Researcher: What surface does the binder cover on this target, a helix-turn-helix transcriptional regulator from an unclassified Paenibacillus?

The target sequence is: MTNQLTTREQYIQENTNAWSKRGAAFKERRTRMGLSRSRVAESIGTSESTLRRFELGYPVTRSELVARAYEIYLELWLQVVKDIELERGRFLIDQDADEAGKVTVTMREYKKVAEFDTGDAELNGKLAVAFCEGNGGGYGYAI

The starting antibody Fv is: VH: QVQLVQSGAEVKKPGASVKVSCETSGYTFTNFYISWVRQAPGHGLEWMGWINPNSGNTNYAQKLQGRVTMTTDTSTSTAYMELRSLRSDDTAVYYCARMYAVAPLMDYWGQGTLVTVSS VL: DIQMTQSPSSVSASVGDRVTITCRASQGVHDFLAWFQHKPGKAPKLLIYAATLLFSGVPSRFSGSGSGTDFTLTISSLQPEDFATYYCQQSRRGTFTFGQGTRLEIK

In silico complex, binder last:
């Protein structure tokens, strides 16, 4: 039974597991980044149905070109997100209006990551800025 | 701090040309596109085109094709938009904006330049 | 060219109200849609990109939804500083088209 496959059938069989693993990895990365399949397909010059087949590990025309374009697009998108976070602040500084001026630093998605409450409002603010800069992030002030 | 600072207001006659400058600072100029948008009095925003400072490639709104030229000077980190054969309906505030090509998105904008075209 | 039609043209609302603005594309734009806020005498400000992604520093009361041809900007609890004109903008295929704008007035 081992010699019944044509050269094309043999090629597809040998590559199906690799294509499936590769396609699933790309889909997972895209999904974690919040990117729709239709956006990626449009951006790399293919159809959404072609990209769906690629993600599932089915044979697609010029699959290596699709893979390379997909990778480049995801890396460029990741760079955009990183640049925005670095320039406009991944941190939000919120200073309490009270006399002590307690300052809270939160990350994007409103996770508190530091708090400064020395009893000196000016010092609290300086510490918050130093924290943001020391952790490689930009910052903005809450309104 | 990222800044885009545009040239001052201009008054032009119909048939003339105008060249608006957009001087950038606080970022690597060639890493971003520059987009140009205008708003005529009583009207909405209108996209004019973008330029890639790294390659010089441009893409213009079809309505303006043939009348607009966008250029850059990387030594001064400055973008330019020239609009020729001005008409009274070209009276508008002209904005430049920094653009991420991959999204795309326009994040930082200039303060705007009023161009008035009148006889 | 892809035309973008916003609705309504203007809206009056009170502080604390939930406000919804819609945008329709003449053909599909996937999620290549942004929302801008524009106040008189100031440059436009980006609020939402890729239809749903909140831009950095924009208050969380702003949200975007939709894909394809129909999109919505929602302000969950209107504040006095939200008085402005709002524009959607499509960016599919490297050309940009703005909607005609929606003027939001505070009662």

Modeller: It covers a mostly helical surface. On the target, a polar patch of S36, S38, R39 and E42 lies beside a hydrophobic stretch of Y73, L76, W77, V80 and I84, which leads to the charged E87 and R88. Numbering runs sequentially along each chain, with no antibody scheme applied. Every structure and every effect on binding here is computed, not measured.

Researcher: What happens with light-chain Y49F and S56N together?

Modeller: The predicted effect is negative, so the starting design remains the incumbent. Framework position 49 lies against target W77 with or without its hydroxyl. In CDR-L2, asparagine keeps serine's contact with target R88 and adds I84. These contacts don't explain the loss, and neither change can be singled out.

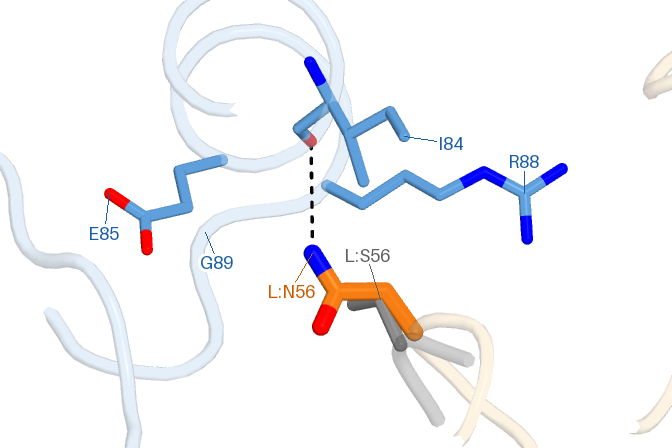
Light-chain S56N, with the old side chain gray, the new one orange, and target I84, E85, R88 and G89 blue. Only one of the repeated predictions is pictured each time, with dashes for its possible hydrogen bonds; the text goes by what most predictions agree on, which may be fewer bonds.

Researcher: And heavy-chain A103P, in CDR-H3?

Modeller: That mutant is far less likely to bind, by the model. The alanine touches target W77, and its backbone hydrogen-bonds to target R39. With proline, no reliable binding arrangement emerges. Its ring restricts the backbone, so it may prevent the loop from taking the shape that fits here.

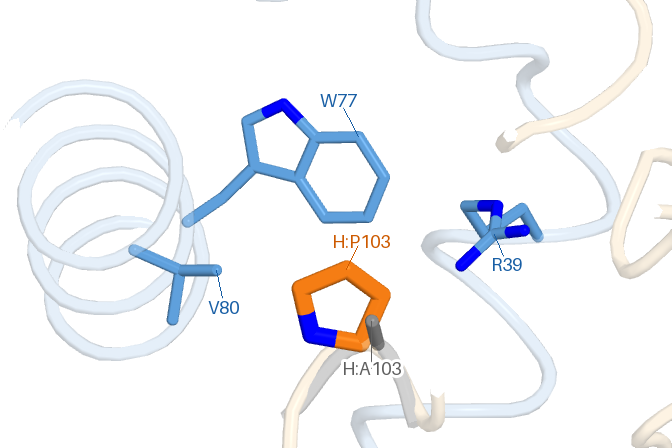
Heavy-chain A103P beside target R39, W77 and V80.

Researcher: How about heavy-chain Y108L with light-chain F32L?

Modeller: A large predicted loss. In the incumbent, light-chain F32 in CDR-L1 rests against target R39 and E42, while heavy-chain Y108 in CDR-H3 only grazes target E87. Both aromatic rings give way to smaller side chains, and the mutant cannot be placed with confidence, so this pair alone doesn't show which matters.

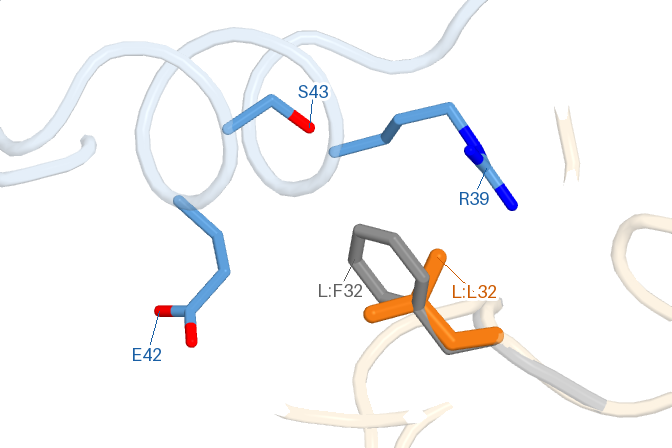
Light-chain F32L laid onto the earlier design's pose, near target R39, E42 and S43.

Researcher: What does light-chain F55L do?

Modeller: It is predicted to stabilize the complex, and this mutant becomes the incumbent. The CDR-L2 phenylalanine touches target I84; leucine touches both I84 and R88, while neighbouring light-chain S56 loses its contact with R88. In this setting, leucine may fit better between the isoleucine and the arginine's hydrocarbon stem.

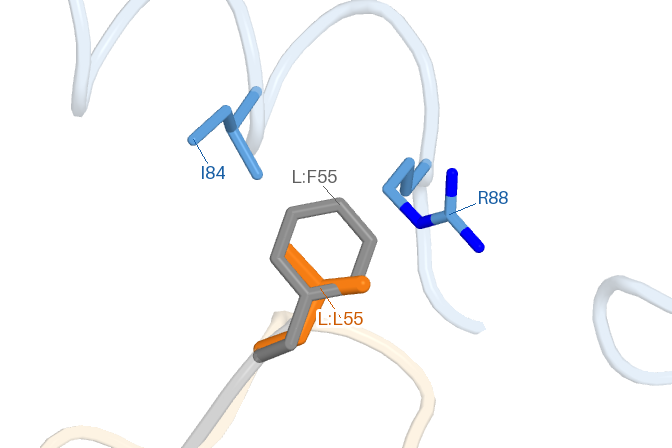
Light-chain F55L near target I84 and R88, with the old binder laid onto the new pose.

Researcher: From there, what about heavy-chain R98S and light-chain L53V?

Modeller: This is expected to be a much weaker binder, and it has no dependable pose. Serine cannot make the salt bridge from CDR-H3 R98 to target E87, and valine shortens a CDR-L2 side chain that meets target W77. Either could be costly, but their effects aren't separated.

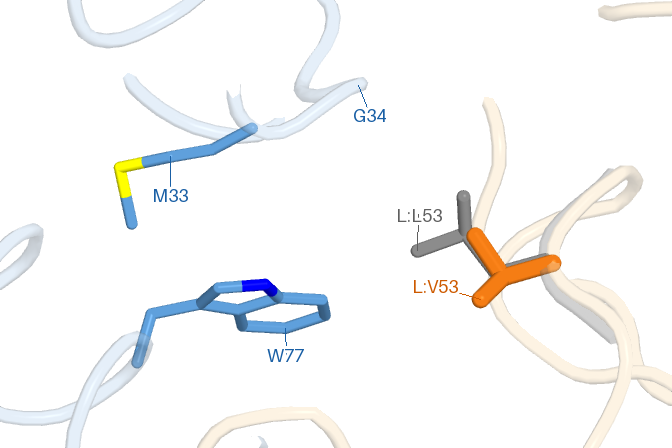
Light-chain L53V laid onto the earlier design's pose, with target M33, G34 and W77.

Researcher: Suppose heavy-chain A103V comes with light-chain L55I.

Modeller: The predicted effect is neutral, so the incumbent stays. Valine keeps the backbone hydrogen bond to target R39 and the contact with W77, and isoleucine still meets target I84 and R88. Elsewhere, light-chain Y49 picks up target I84, while light-chain D31 loses its hydrogen bond to target S36. These modest hydrophobic swaps appear to be tolerated together.

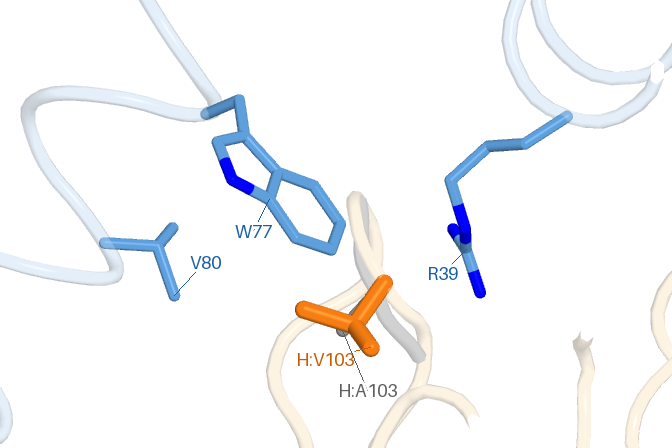
Heavy-chain A103V near target R39, W77 and V80, with the old binder laid onto the new pose.

Researcher: And heavy-chain L105I?

Modeller: Predicted binding is essentially unchanged. This CDR-H3 leucine only brushes target I84, and isoleucine brushes V80 and I84. Moving a branch on such a lightly engaged side chain probably alters little, and the leucine stays.

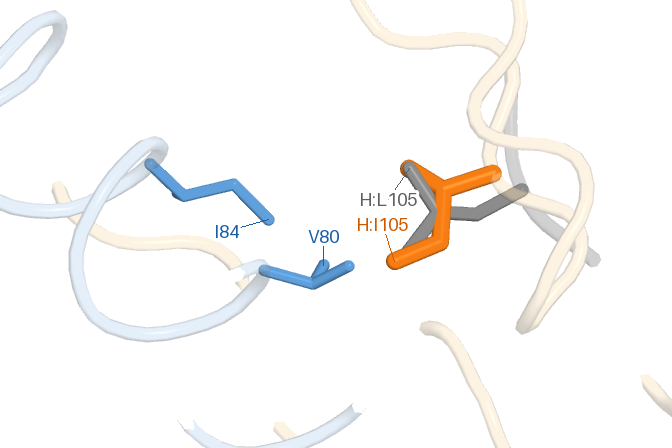
Heavy-chain L105I beside target V80 and I84.

Researcher: What about its neighbour, with heavy-chain P104E?

Modeller: A predicted gain, and the change is carried forward. Proline has no lasting contact with the target, whereas glutamate forms a salt bridge with target R39. Light-chain H30 also gains a hydrogen bond to target S38, and light-chain D31 settles against target S36 and bonds to its backbone. Heavy-chain A103 gives up its backbone bond to R39, but the new charge pair and the added polar contacts plausibly outweigh that.

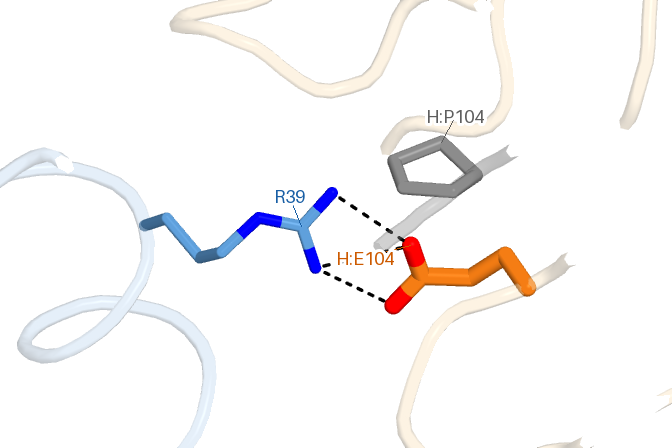
Heavy-chain P104E beside target R39.

Researcher: How does light-chain F32D fare?

Modeller: It is predicted to destabilize the complex severely. Phenylalanine lies against target R39, and with aspartate the model finds no convincing placement. An acid near an arginine may look attractive, but light-chain D31 and heavy-chain E104 already pair with it. Another acid may crowd like charges together while removing useful nonpolar surface.

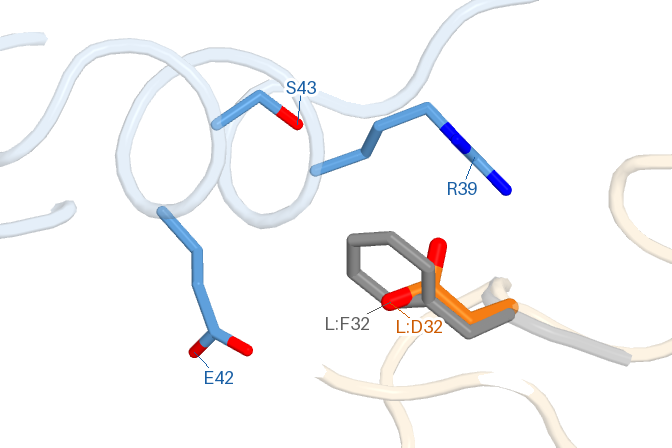
Light-chain F32D laid onto the earlier design's pose, near target R39, E42 and S43.

Researcher: What about heavy-chain F32L together with light-chain L55F?

Modeller: The predicted effect is positive, making this the incumbent. Heavy-chain position 32, in CDR-H1, has no persistent target contact before or after. The restored light-chain phenylalanine touches target I84 and R88, as leucine does. Some contacts disappear: heavy-chain Y100 with target D83, the backbone hydrogen bond of heavy-chain D107 to target R88, and light-chain S60 with target E109. None of this explains the gain, and neither change can take sole credit. Leucine's earlier advantage at light-chain 55 may depend on its surroundings.

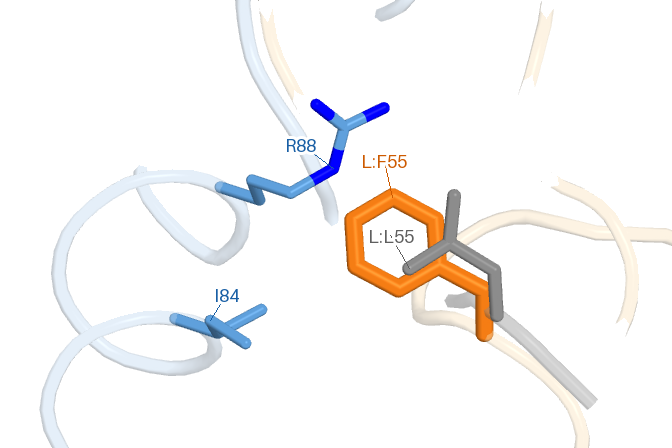
Light-chain L55F beside target I84 and R88.

Researcher: What comes of heavy-chain V102L?

Modeller: The mutant is about as likely to bind, by the model, and isn't kept. Valine in CDR-H3 already sits against target L76, W77 and V80, and leucine extends to Y73 as well. The smaller side chain seems to cover enough of this hydrophobic patch.

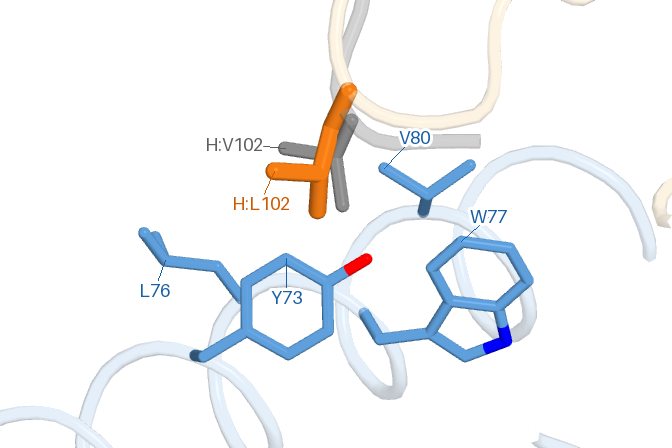
Heavy-chain V102L among target Y73, L76, W77 and V80.

Researcher: And light-chain S56D?

Modeller: There is no clear predicted gain or loss, so serine stays. Serine touches target R88; aspartate touches target I84, R88 and R108 and forms salt bridges with both arginines. The cost of stripping water from these charges may cancel their attraction.

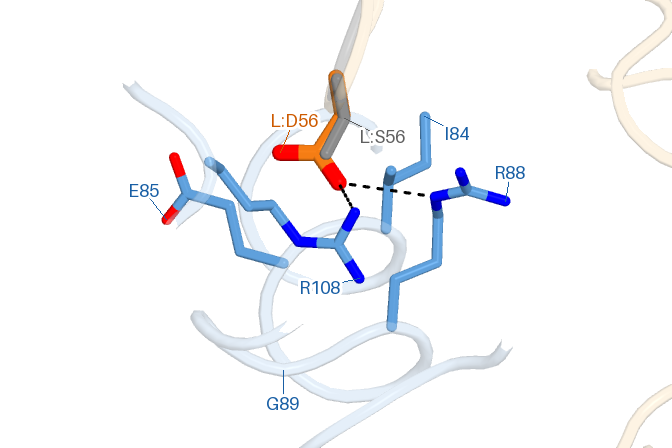
Light-chain S56D near target I84, R88 and R108, with the old binder laid onto the new pose.

Researcher: What does light-chain R93G do in CDR-L3?

Modeller: It is expected to bind about as well, and the incumbent holds. Although this arginine pairs with target E42 in the starting design, it only skims E42 in the incumbent, as does glycine. The long charged side chain apparently contributes little here.

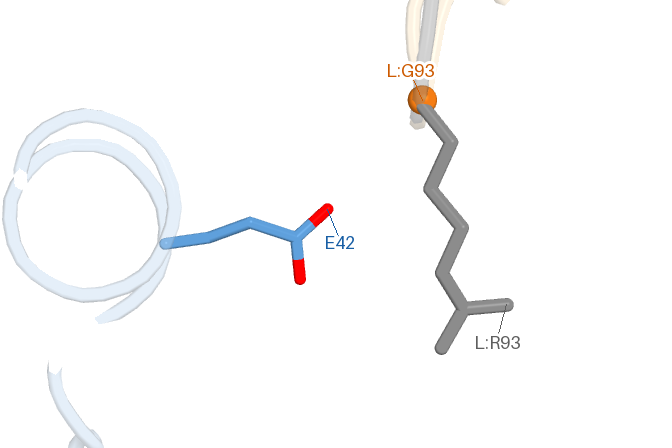
Light-chain R93G beside target E42.

Researcher: How about heavy-chain A103V with light-chain R93K?

Modeller: The predicted effect is negligible, and neither is kept. Valine retains target W77 and adds V80, but heavy-chain V102 loses V80, so that contact just changes hands. Lysine drops the faint contact with target E42, and light-chain S56 gains a backbone hydrogen bond to target R88. These small shifts seem to balance out.

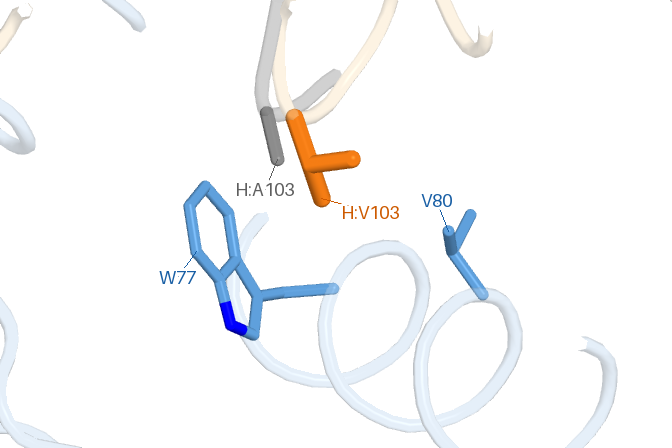
Heavy-chain A103V beside target W77 and V80.

Researcher: What happens with light-chain A50M?

Modeller: The predicted effect is strongly negative. This CDR-L2 alanine touches target W77, and methionine reaches L35 and R39 too. Heavy-chain Y100 and V102 gain target D83 and Y73 respectively, and light-chain F32 gains target E42, but light-chain D31 loses its hydrogen bond to the backbone of target S36. The longer side chain may wedge into a tight space and disturb the polar patch. More contact need not mean a better fit.

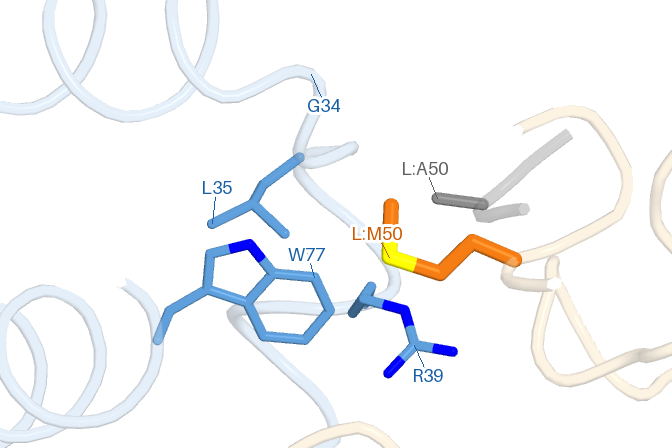
Light-chain A50M among target G34, L35, R39 and W77.

Researcher: And light-chain F32S combined with light-chain A50M?

Modeller: By the model, that mutant is much less likely to bind than the incumbent, and its position on the target is uncertain. Serine removes the ring that lies against target R39, while methionine adds bulk beside target W77. A50M alone already gives a large predicted loss, so serine's share is unknown.

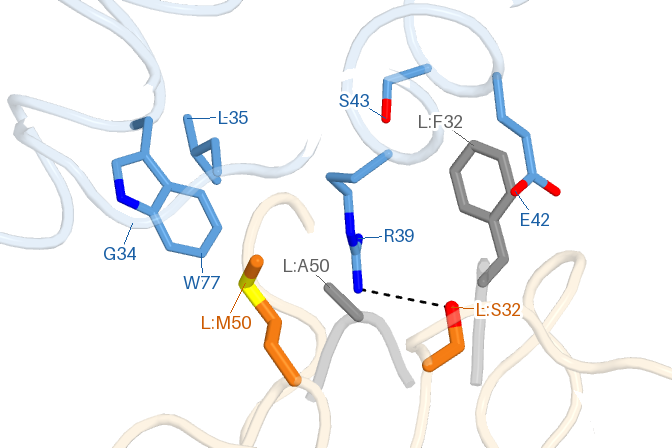
Light-chain A50M and F32S near target L35, R39, E42 and W77.

Researcher: What about light-chain F32L by itself?

Modeller: Predicted binding stays about level, and the incumbent remains. Leucine keeps the contact with target R39, which light-chain H30 now touches too. Set against aspartate, this suggests the position needs nonpolar bulk more than an aromatic ring. It also casts suspicion on heavy-chain Y108L in the earlier pair, although the incumbent differs between the two comparisons.

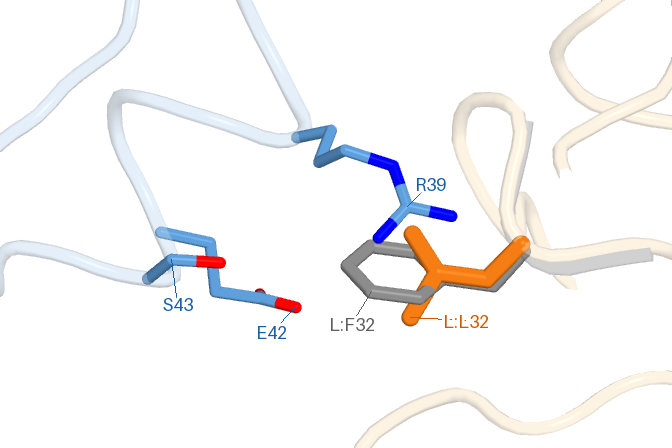
Light-chain F32L beside target R39, E42 and S43.

Researcher: Which design comes out best overall?

Modeller: The one carrying heavy-chain F32L and P104E, which is expected to be a far stronger binder than the start and has a confidently modelled interface. Its light chain matches the original, because position 55 returns to phenylalanine.

Its sequence is: VH: QVQLVQSGAEVKKPGASVKVSCETSGYTFTNLYISWVRQAPGHGLEWMGWINPNSGNTNYAQKLQGRVTMTTDTSTSTAYMELRSLRSDDTAVYYCARMYAVAELMDYWGQGTLVTVSS VL: DIQMTQSPSSVSASVGDRVTITCRASQGVHDFLAWFQHKPGKAPKLLIYAATLLFSGVPSRFSGSGSGTDFTLTISSLQPEDFATYYCQQSRRGTFTFGQGTRLEIK

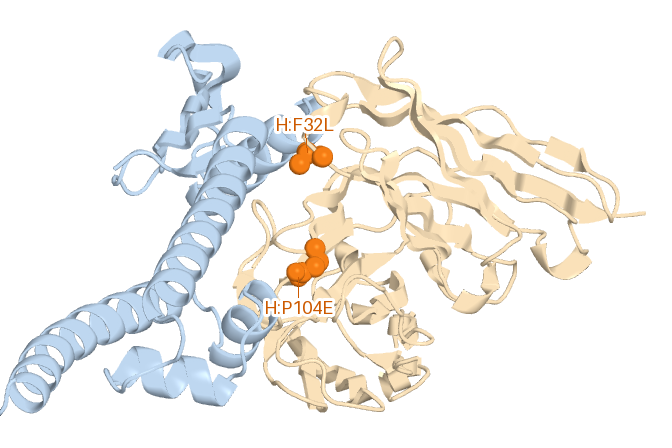
The whole final complex, with the target pale blue, the binder pale orange, and the side chains of heavy-chain F32L and P104E as orange spheres.

Researcher: So what does this target want from a binder?

Modeller: At the polar patch, the predictions favor acids at heavy-chain 104 and light-chain 31 to pair with target R39, with phenylalanine or leucine at light-chain 32 lying against it. Light-chain D31 also hydrogen-bonds to target S36, light-chain H30 bonds to target S38 and E42, and light-chain R92 supplies a positive partner for E42.

Along the hydrophobic stretch, they favor compact nonpolar side chains around target W77: valine or leucine at heavy-chain 102, alanine or valine at heavy-chain 103, and alanine at light-chain 50, beside the ring of light-chain Y49. Heavy-chain Y100 and a hydrophobic residue at light-chain 55 cover target I84. At the charged end, heavy-chain R98 pairs with target E87 and heavy-chain Y108 hydrogen-bonds to target R88. Both look worth keeping, though neither is changed alone.

The predictions argue against proline at heavy-chain 103, methionine at light-chain 50 and aspartate at light-chain 32. They favor a new charge where it finds a partner without giving up useful packing, though even new salt bridges, as at light-chain 56, can leave predicted binding where it is.